# Side-chain substitutions in a minibinder against acyloxyacyl hydrolase

The target was an acyloxyacyl hydrolase from Pseudomonadota, possibly a single domain of the full protein. Its site ran across a largely nonpolar face of β-strands and into neighboring loops rich in glycine and polar residues. The binder had 63 residues and laid two helices along this surface.

Target sequence: MPVIGMPRHSVVLALSAIVLASLLDPPPSAADNLELQSLGLRARVSEKTLLGDEAPEDFNEYDLSANVALPWEHYATSGWGMGTRLMASAGVLRGAGENALVVSVIPEVTLGSQDGRLLMDLGVGGALFSRHRFGTQDFGGPFQFALTLGIGGPLYRQLGLGYRFLHYSDAGVNGSDTTGADFHMIEFRYRY

Starting binder sequence: MEELLKEYLDAAIRVMILMKKRSDLDDDDDDDSKEISKELVKAFIKLFELYVKVLEKMAKEFN

A model of the two together, with the target as the first chain:
Amino acid sequence: MPVIGMPRHSVVLALSAIVLASLLDPPPSAADNLELQSLGLRARVSEKTLLGDEAPEDFNEYDLSANVALPWEHYATSGWGMGTRLMASAGVLRGAGENALVVSVIPEVTLGSQDGRLLMDLGVGGALFSRHRFGTQDFGGPFQFALTLGIGGPLYRQLGLGYRFLHYSDAGVNGSDTTGADFHMIEFRYRY
Amino acid sequence: MEELLKEYLDAAIRVMILMKKRSDLDDDDDDDSKEISKELVKAFIKLFELYVKVLEKMAKEFN
Repeated sequence: MPVIGMPRHSVVLALSAIVLASLLDPPPSAADNLELQSLGLRARVSEKTLLGDEAPEDFNEYDLSANVALPWEHYATSGWGMGTRLMASAGVLRGAGENALVVSVIPEVTLGSQDGRLLMDLGVGGALFSRHRFGTQDFGGPFQFALTLGIGGPLYRQLGLGYRFLHYSDAGVNGSDTTGADFHMIEFRYRY
Repeated sequence: MEELLKEYLDAAIRVMILMKKRSDLDDDDDDDSKEISKELVKAFIKLFELYVKVLEKMAKEFN
């Protein structure tokens, strides 16, 4: 079968468009204000893999994230509840002596305190890599699915500290030999 | 809303399980890899659909 797998690429593009269209056409009642909730600085702290293939030796990622609160949320009088947000990130992935710019957009559901000091989040979205080969490892293409799970708490005033799991892979759309990567990250967060 | 959030979480877990299954396949199991990739794409689509449903339900119930 040809490696160009055009139907698979079309499905990936369609999923990306659906996510973007959903974020760009929100329900009307609270769509007037999108607010920057926090900024994050993240770095990989483990070489272990969980969901993807092992990365090349000395594989590192450093990124900056911006978390934009979406208007859909619900908090009880205790101050505990759920919300939604869009996490955007940009960073550098280095492996096998090569660098890639990585940008991502990940819609998320959050669970935590209304003031944002205690937070858990789960999301699925997409990322774009400026290159997809790192030595012998090939992510398959510039578009990658992204899945993330985070947990964090207060450190000092507006500063927070947390753990983030972040997975990139093409879900095999570009072939059976494509790789993915798991990132176990420490996340330093400034809450607005 | 509680059941919808459970479906969303279950769908995310299924994506993780399928990712692990794909990662664990032998390199020469090309037919099995293609089948898991089809299921994985479907699982991602389902998860995106559930996210949109969460947004819609929050807008209706907590608007």

All structures and binding effects described here were predicted by computation, and none was measured at the bench. Each mutant was made from the reference, the best design up to that point, and compared with it. Substitutions were carried forward only when a mutant became the new reference.

## A12I

A12I left predicted affinity about unchanged, and the starting design remained the reference. Isoleucine rested against target L122 from the first helix, just as alanine had. The extra bulk found no new partner, while binder M16 lost contact with target L147 and binder R22 with target G172.

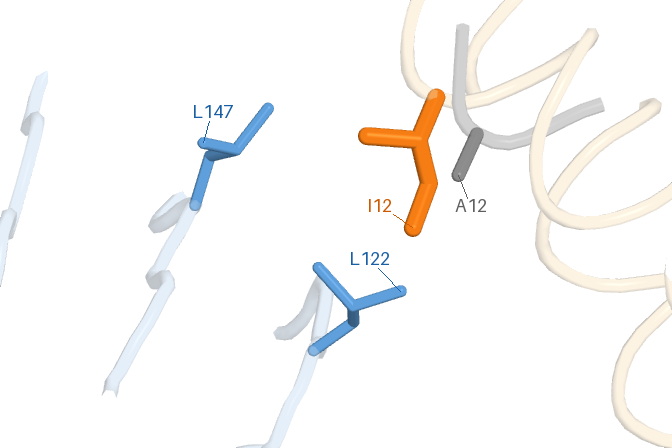
A12I near target L122 and L147, with the old side chain in gray, the new one in orange and target residues in blue. The close-ups each come from a single predicted structure, whose polar contacts are dashed; the text goes by what most predictions agree on, which may be fewer bonds.

## A12Q

The A12Q mutant underperformed in silico. Alanine had packed against target L122, but the glutamine version could not be placed reliably on the target. A polar amide may be a poor neighbor for leucine, which offers no side-chain hydrogen bonds to replace those made with water.

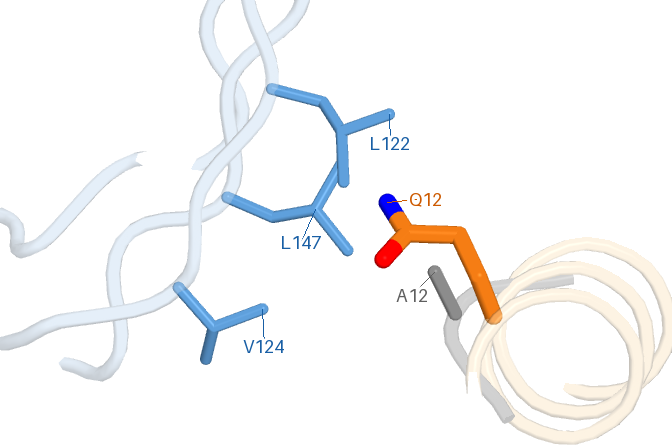
A12Q beside target L122, V124 and L147.

## Y51E

Predicted affinity increased with Y51E, and this mutant became the reference. On the second helix, tyrosine had contacted target P107, E108 and V109 and hydrogen-bonded to the E108 backbone. Glutamate kept P107, reached target V124 and bonded to that residue's backbone instead.

The binder also shifted. Its K20 met target L51 and its V41 met target A171 and V173, while its R22 and S23 gave up some loop packing. The benefit may therefore reflect the new seating as much as glutamate itself, which formed no salt bridge.

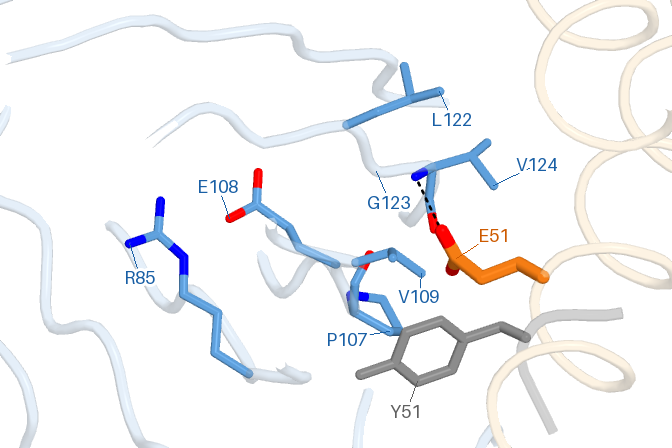
Y51E among target P107, E108, V109 and V124.

## V15I

V15I decreased predicted affinity. Valine, on the first helix, had only grazed target L147, and the longer isoleucine packed against it. However, the binder moved, and its R22 lost a hydrogen bond to the target T178 backbone while its V41 parted from target V173. Filling one small gap seems to have cost more elsewhere than it returned.

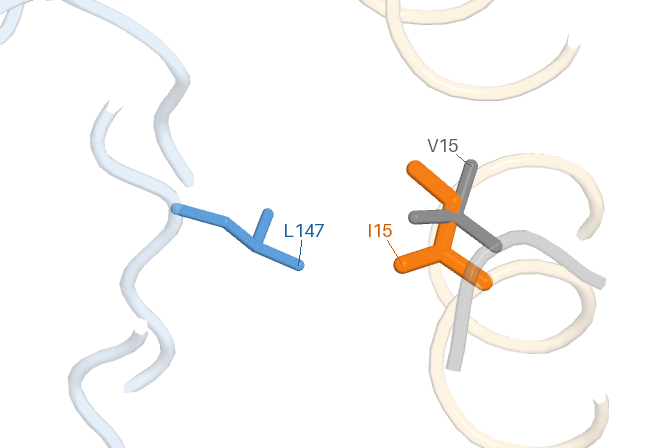
V15I next to target L147.

## S37D

With S37D, predicted affinity decreased sharply. The small serine on the second helix had sat against target G172, and the mutant had no dependable binding pose. So close an approach to the loop probably leaves little room for a larger side chain, or for the water that a carboxylate needs.

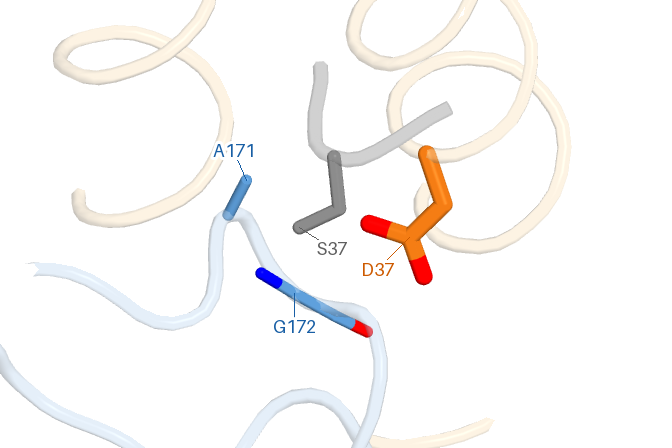
S37D beside target A171 and G172.

## A12I in the Y51E background

Made in the reference carrying Y51E, A12I underperformed in silico. Position 12 still touched target L122, but binder Y8 lost its hydrogen bond to the L122 backbone, and binder V54 lost target V109. In both backgrounds isoleucine came with losses elsewhere, which suggests that bulk here disturbs the surrounding fit at a cost that depends on context.

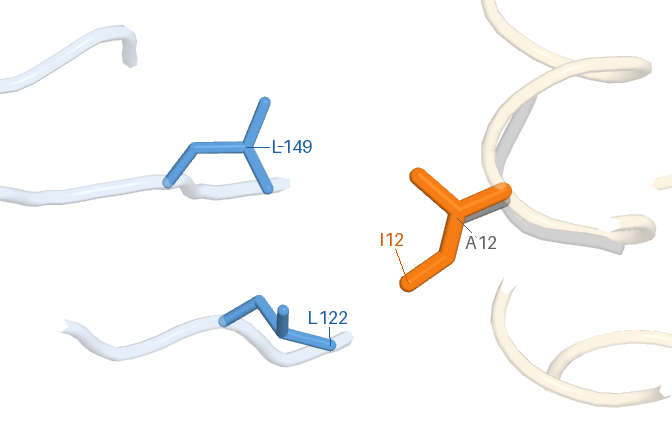
A12I near target L122 and L149.

## A59Y

The A59Y mutant underperformed by a wide margin in silico. Alanine, near the end of the second helix, had lain against target W72. No trustworthy complex emerged with tyrosine, so crowding between the two rings is a plausible cause but only an inference.

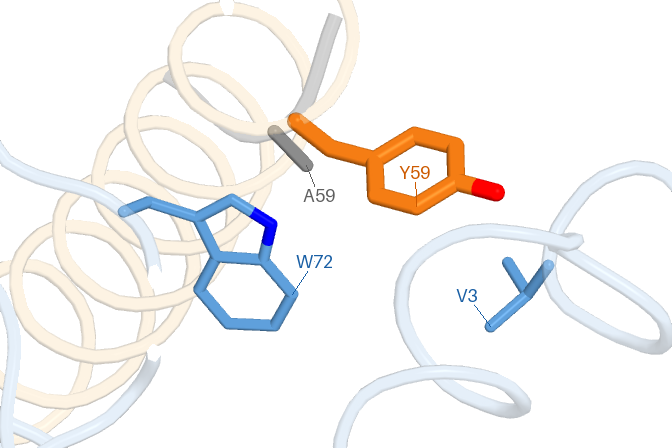
A59Y with target V3 and W72.

## M19L

M19L outperformed the reference in silico and was carried forward. Methionine on the first helix had contacted target L51, L147 and H167, whereas leucine kept only L51 and H167. The contacts alone do not explain the gain, though a less flexible side chain may give up less freedom on settling into this patch.

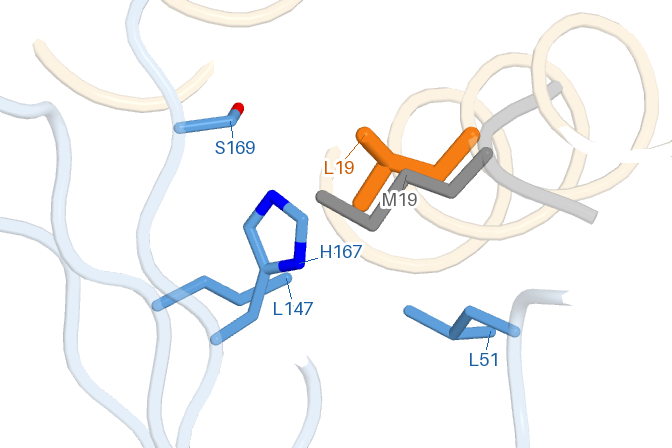
M19L among target L51, L147, H167 and S169.

## L5E, L19I, L47Q and L55F

Together, L5E, L19I, L47Q and L55F greatly decreased predicted affinity. In the reference, binder L5 had touched target M82, binder L19 target L51 and H167, binder L47 target V124, and binder L55 target T84. The mutant's placement was too uncertain to assign contacts. Making two leucines charged or polar and reshaping two others may have disrupted packing along the whole interface, but no single substitution can be blamed.

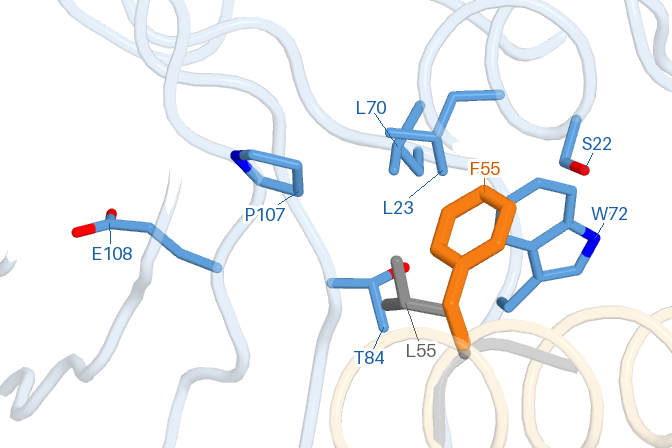
L55F, with the mutant laid onto the earlier design's pose, near target L70, W72, T84 and P107.

## F44Y

F44Y increased predicted affinity and joined the reference. Either ring reached from the second helix to target V124, F145 and A171, and the added hydroxyl showed no hydrogen bond to the target. Elsewhere, binder R22 regained target A171 and binder S23 bonded to target D53. Tyrosine may have helped indirectly, preserving the aromatic packing while subtly adjusting the fit at the loops.

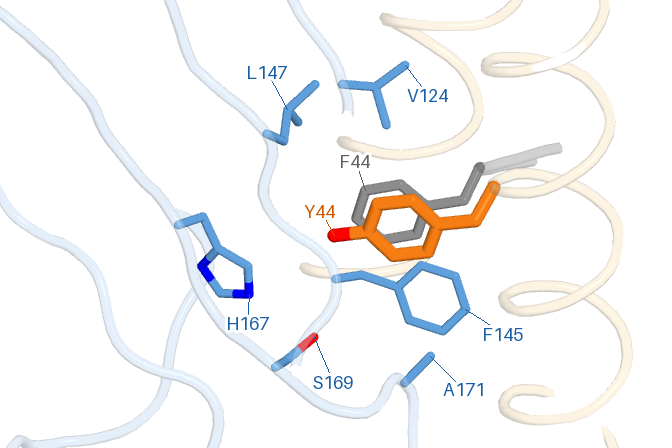
F44Y against target V124, F145 and A171.

## S23A, S33K, E51W and L55N

The mutant combining S23A, S33K, E51W and L55N outperformed the reference in silico and replaced it. At the loops, binder A23 stayed against target G52 but lacked serine's hydrogen bonds to G52 and D53. Binder K33 preserved the packing and backbone hydrogen bond at target S176 and added a salt bridge to target D177, although binder D27 and D30 now also lay near that like charge.

On the strands, binder W51 spread over target L70, T84, L86, P107 and E108, trading the backbone hydrogen bond at V124 for one at E108. Binder N55 remained against target T84 and added hydrogen bonds to it and to target W72. Some contacts were lost, including binder V54 with target V109. The broad indole and new polar pairings probably outweighed the losses, but this mutant could not separate their contributions.

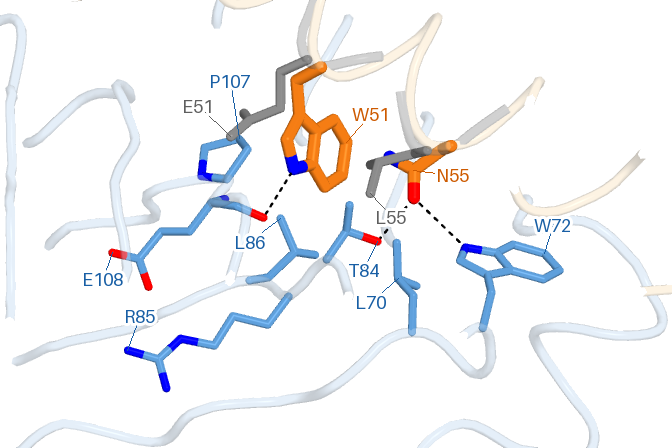
E51W and L55N, with the old binder laid onto the new pose, among target L70, W72, T84, L86, P107 and E108.

## F48L, N55S, M58T and N63Y

Predicted affinity decreased steeply with F48L, N55S, M58T and N63Y. Binder L48 only brushed target P107, where phenylalanine had packed, and binder S55 lacked asparagine's hydrogen bonds to target W72 and T84. Binder T58 retained target W72 and E73 but no longer reached H74, M82 or G83.

The binder's terminal Y63 found a new contact at target A30, while the K33 salt bridge to target D177 disappeared. Shortening three side chains along one helix likely thinned the interface, though their individual shares are unknown.

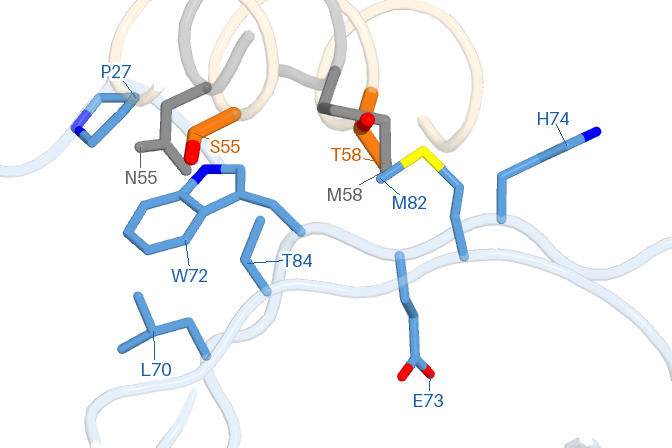
M58T and N55S near target W72, E73, H74, M82 and T84.

## L47I

L47I performed on a par with the reference in silico and was not kept. Both isomers packed from the second helix onto target V124, and binder V15 picked up target L147. The exact branching of this side chain appeared to matter little.

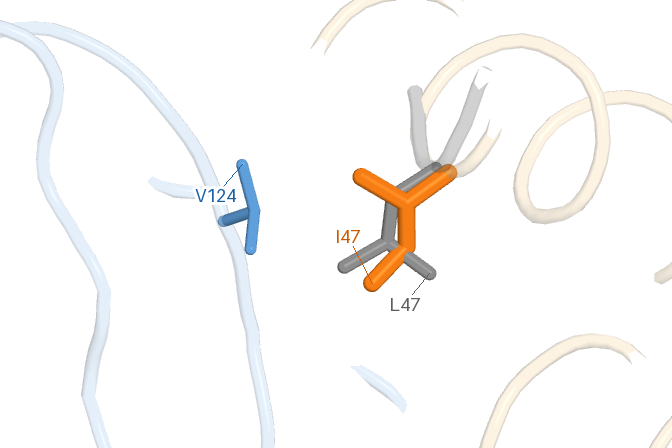
L47I beside target V124.

## L47A

Predicted affinity held about steady with L47A, so leucine stayed. Alanine scarcely reached target V124. Meanwhile binder M1, E2 and L5 gathered on target W72, with L5 leaving target M82, and binder Y8 lost its packing and hydrogen bond at target L122. Either position 47 contributed little, or the rearranged N-terminus compensated for it.

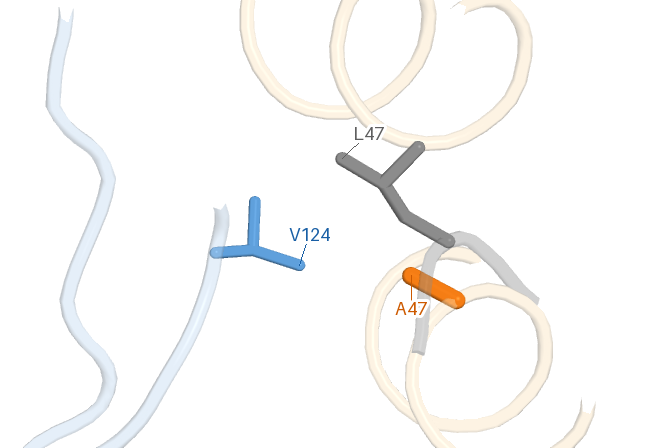
L47A beside target V124.

## W51Q

W51Q underperformed the reference in silico. Glutamine still touched target P107 and E108, but lost L70, T84, L86 and the hydrogen bond to the E108 backbone. One helical turn away, binder N55 also lost its bond to target W72.

This isolated change supports a contribution from tryptophan in the earlier combination. Because glutamate had improved on tyrosine, aromatic character alone seems insufficient. The likelier advantage was the indole's reach to a patch that none of the other three side chains contacted.

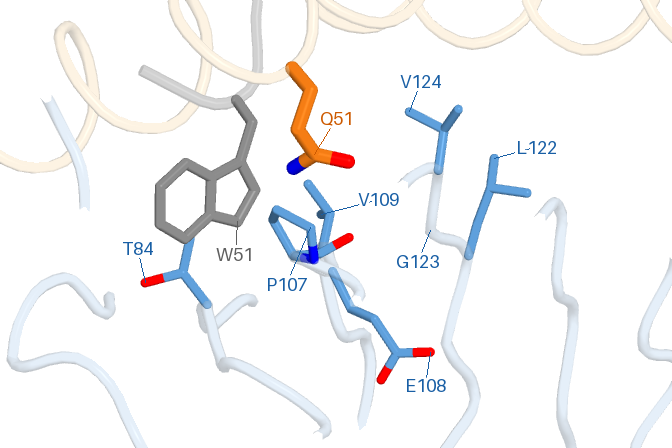
W51Q near target T84, P107, E108 and V109.

## F48I

F48I made no appreciable difference to predicted affinity and was not carried forward. Phenylalanine on the second helix had leaned on target P107, whereas isoleucine leaned on target V124. One nonpolar contact apparently stood in for the other.

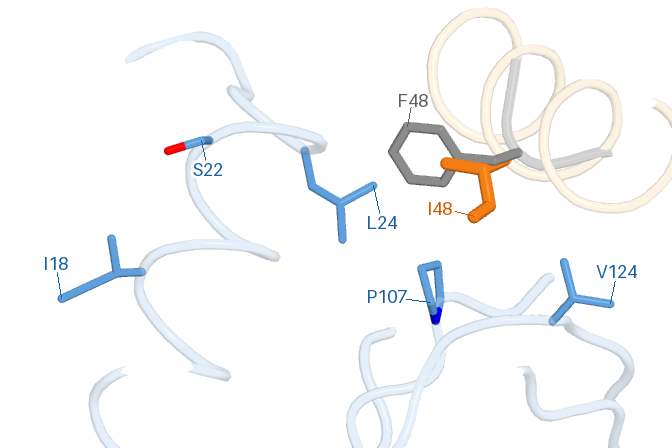
F48I with target P107 and V124.

## D30L, L40V, V41M and F62E

The combination of D30L, L40V, V41M and F62E heavily underperformed in silico. Binder L30 removed a like charge near target D177 and still engaged target S176, while binder V40 kept target A171. Binder position 41 switched from target F145 to V173, and position 62 from target H74 to W72.

Unchanged binder residues also lost polar links: R22 to the target T178 backbone, K33 to target D177, and S37 to the target A171 backbone. A loosened grip on this loop may account for the decline, but it cannot be traced to one substitution.

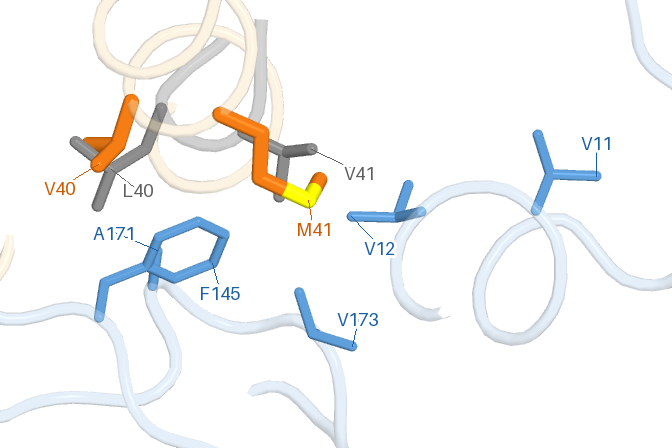
V41M and L40V near target F145, A171 and V173.

## Y44M

Predicted affinity decreased with Y44M. Methionine held on to target V124 and F145 but lost A171. Binder R22 also lost its bond to the target T178 backbone, although binder I45 gained target L15. Both phenylalanine and tyrosine had reached A171, suggesting that a rigid ring spans the strands and loop better than a flexible chain.

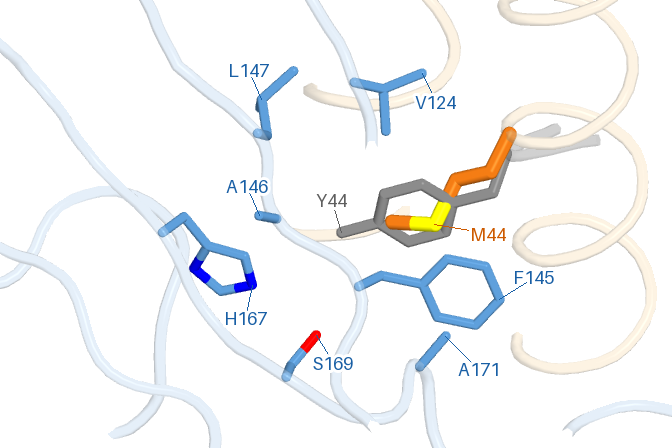
Y44M among target V124, F145, L147 and A171.

## The resulting design

The best design was the reference established by S23A, S33K, E51W and L55N. Relative to the start it carried M19L, S23A, S33K, F44Y, Y51W and L55N. It far outperformed the starting binder in silico, and its interface was predicted with confidence.

Final binder sequence: MEELLKEYLDAAIRVMILLKKRADLDDDDDDDKKEISKELVKAYIKLFELWVKVNEKMAKEFN

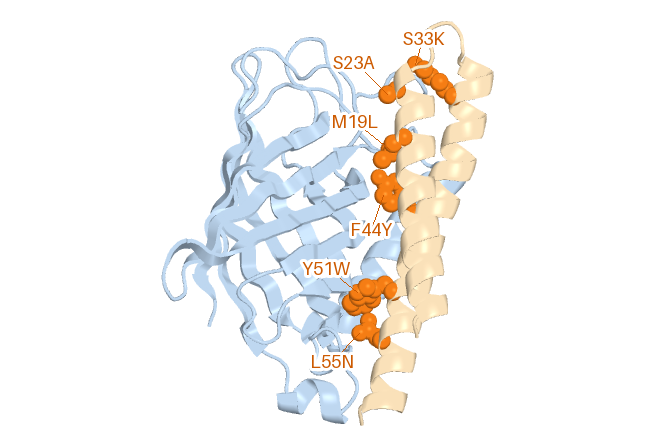
The whole final complex, with the target in pale blue, the binder in pale orange and side chains that differ from the start as orange spheres.

## What this target wants from a binder

On the strands, the predictions favored tryptophan at binder position 51, reaching target L70, T84 and L86, and tyrosine at 44, bridging target V124, F145 and A171. Leucine was preferred to methionine at binder position 19, against target L51 and H167. Around target W72, the best model used a hydrogen-bonding asparagine at 55 and a long methionine at 58, though neither position was varied alone.

At the loop from target A171 to T178, the favored design made backbone hydrogen bonds through binder R22, K33 and S37, plus a salt bridge from K33 to target D177. Several mutants with lower predicted affinity lost parts of this network, so it appears worth preserving.

Binder positions 47 and 48 tolerated the nonpolar replacements tested singly. Elsewhere, the predictions favored keeping binder A12, V15, S37 and A59 small, and argued most strongly against aspartate at 37 and tyrosine at 59. They also discouraged shortening several packing side chains together, or accepting a new local contact at the expense of the loop hydrogen bonds.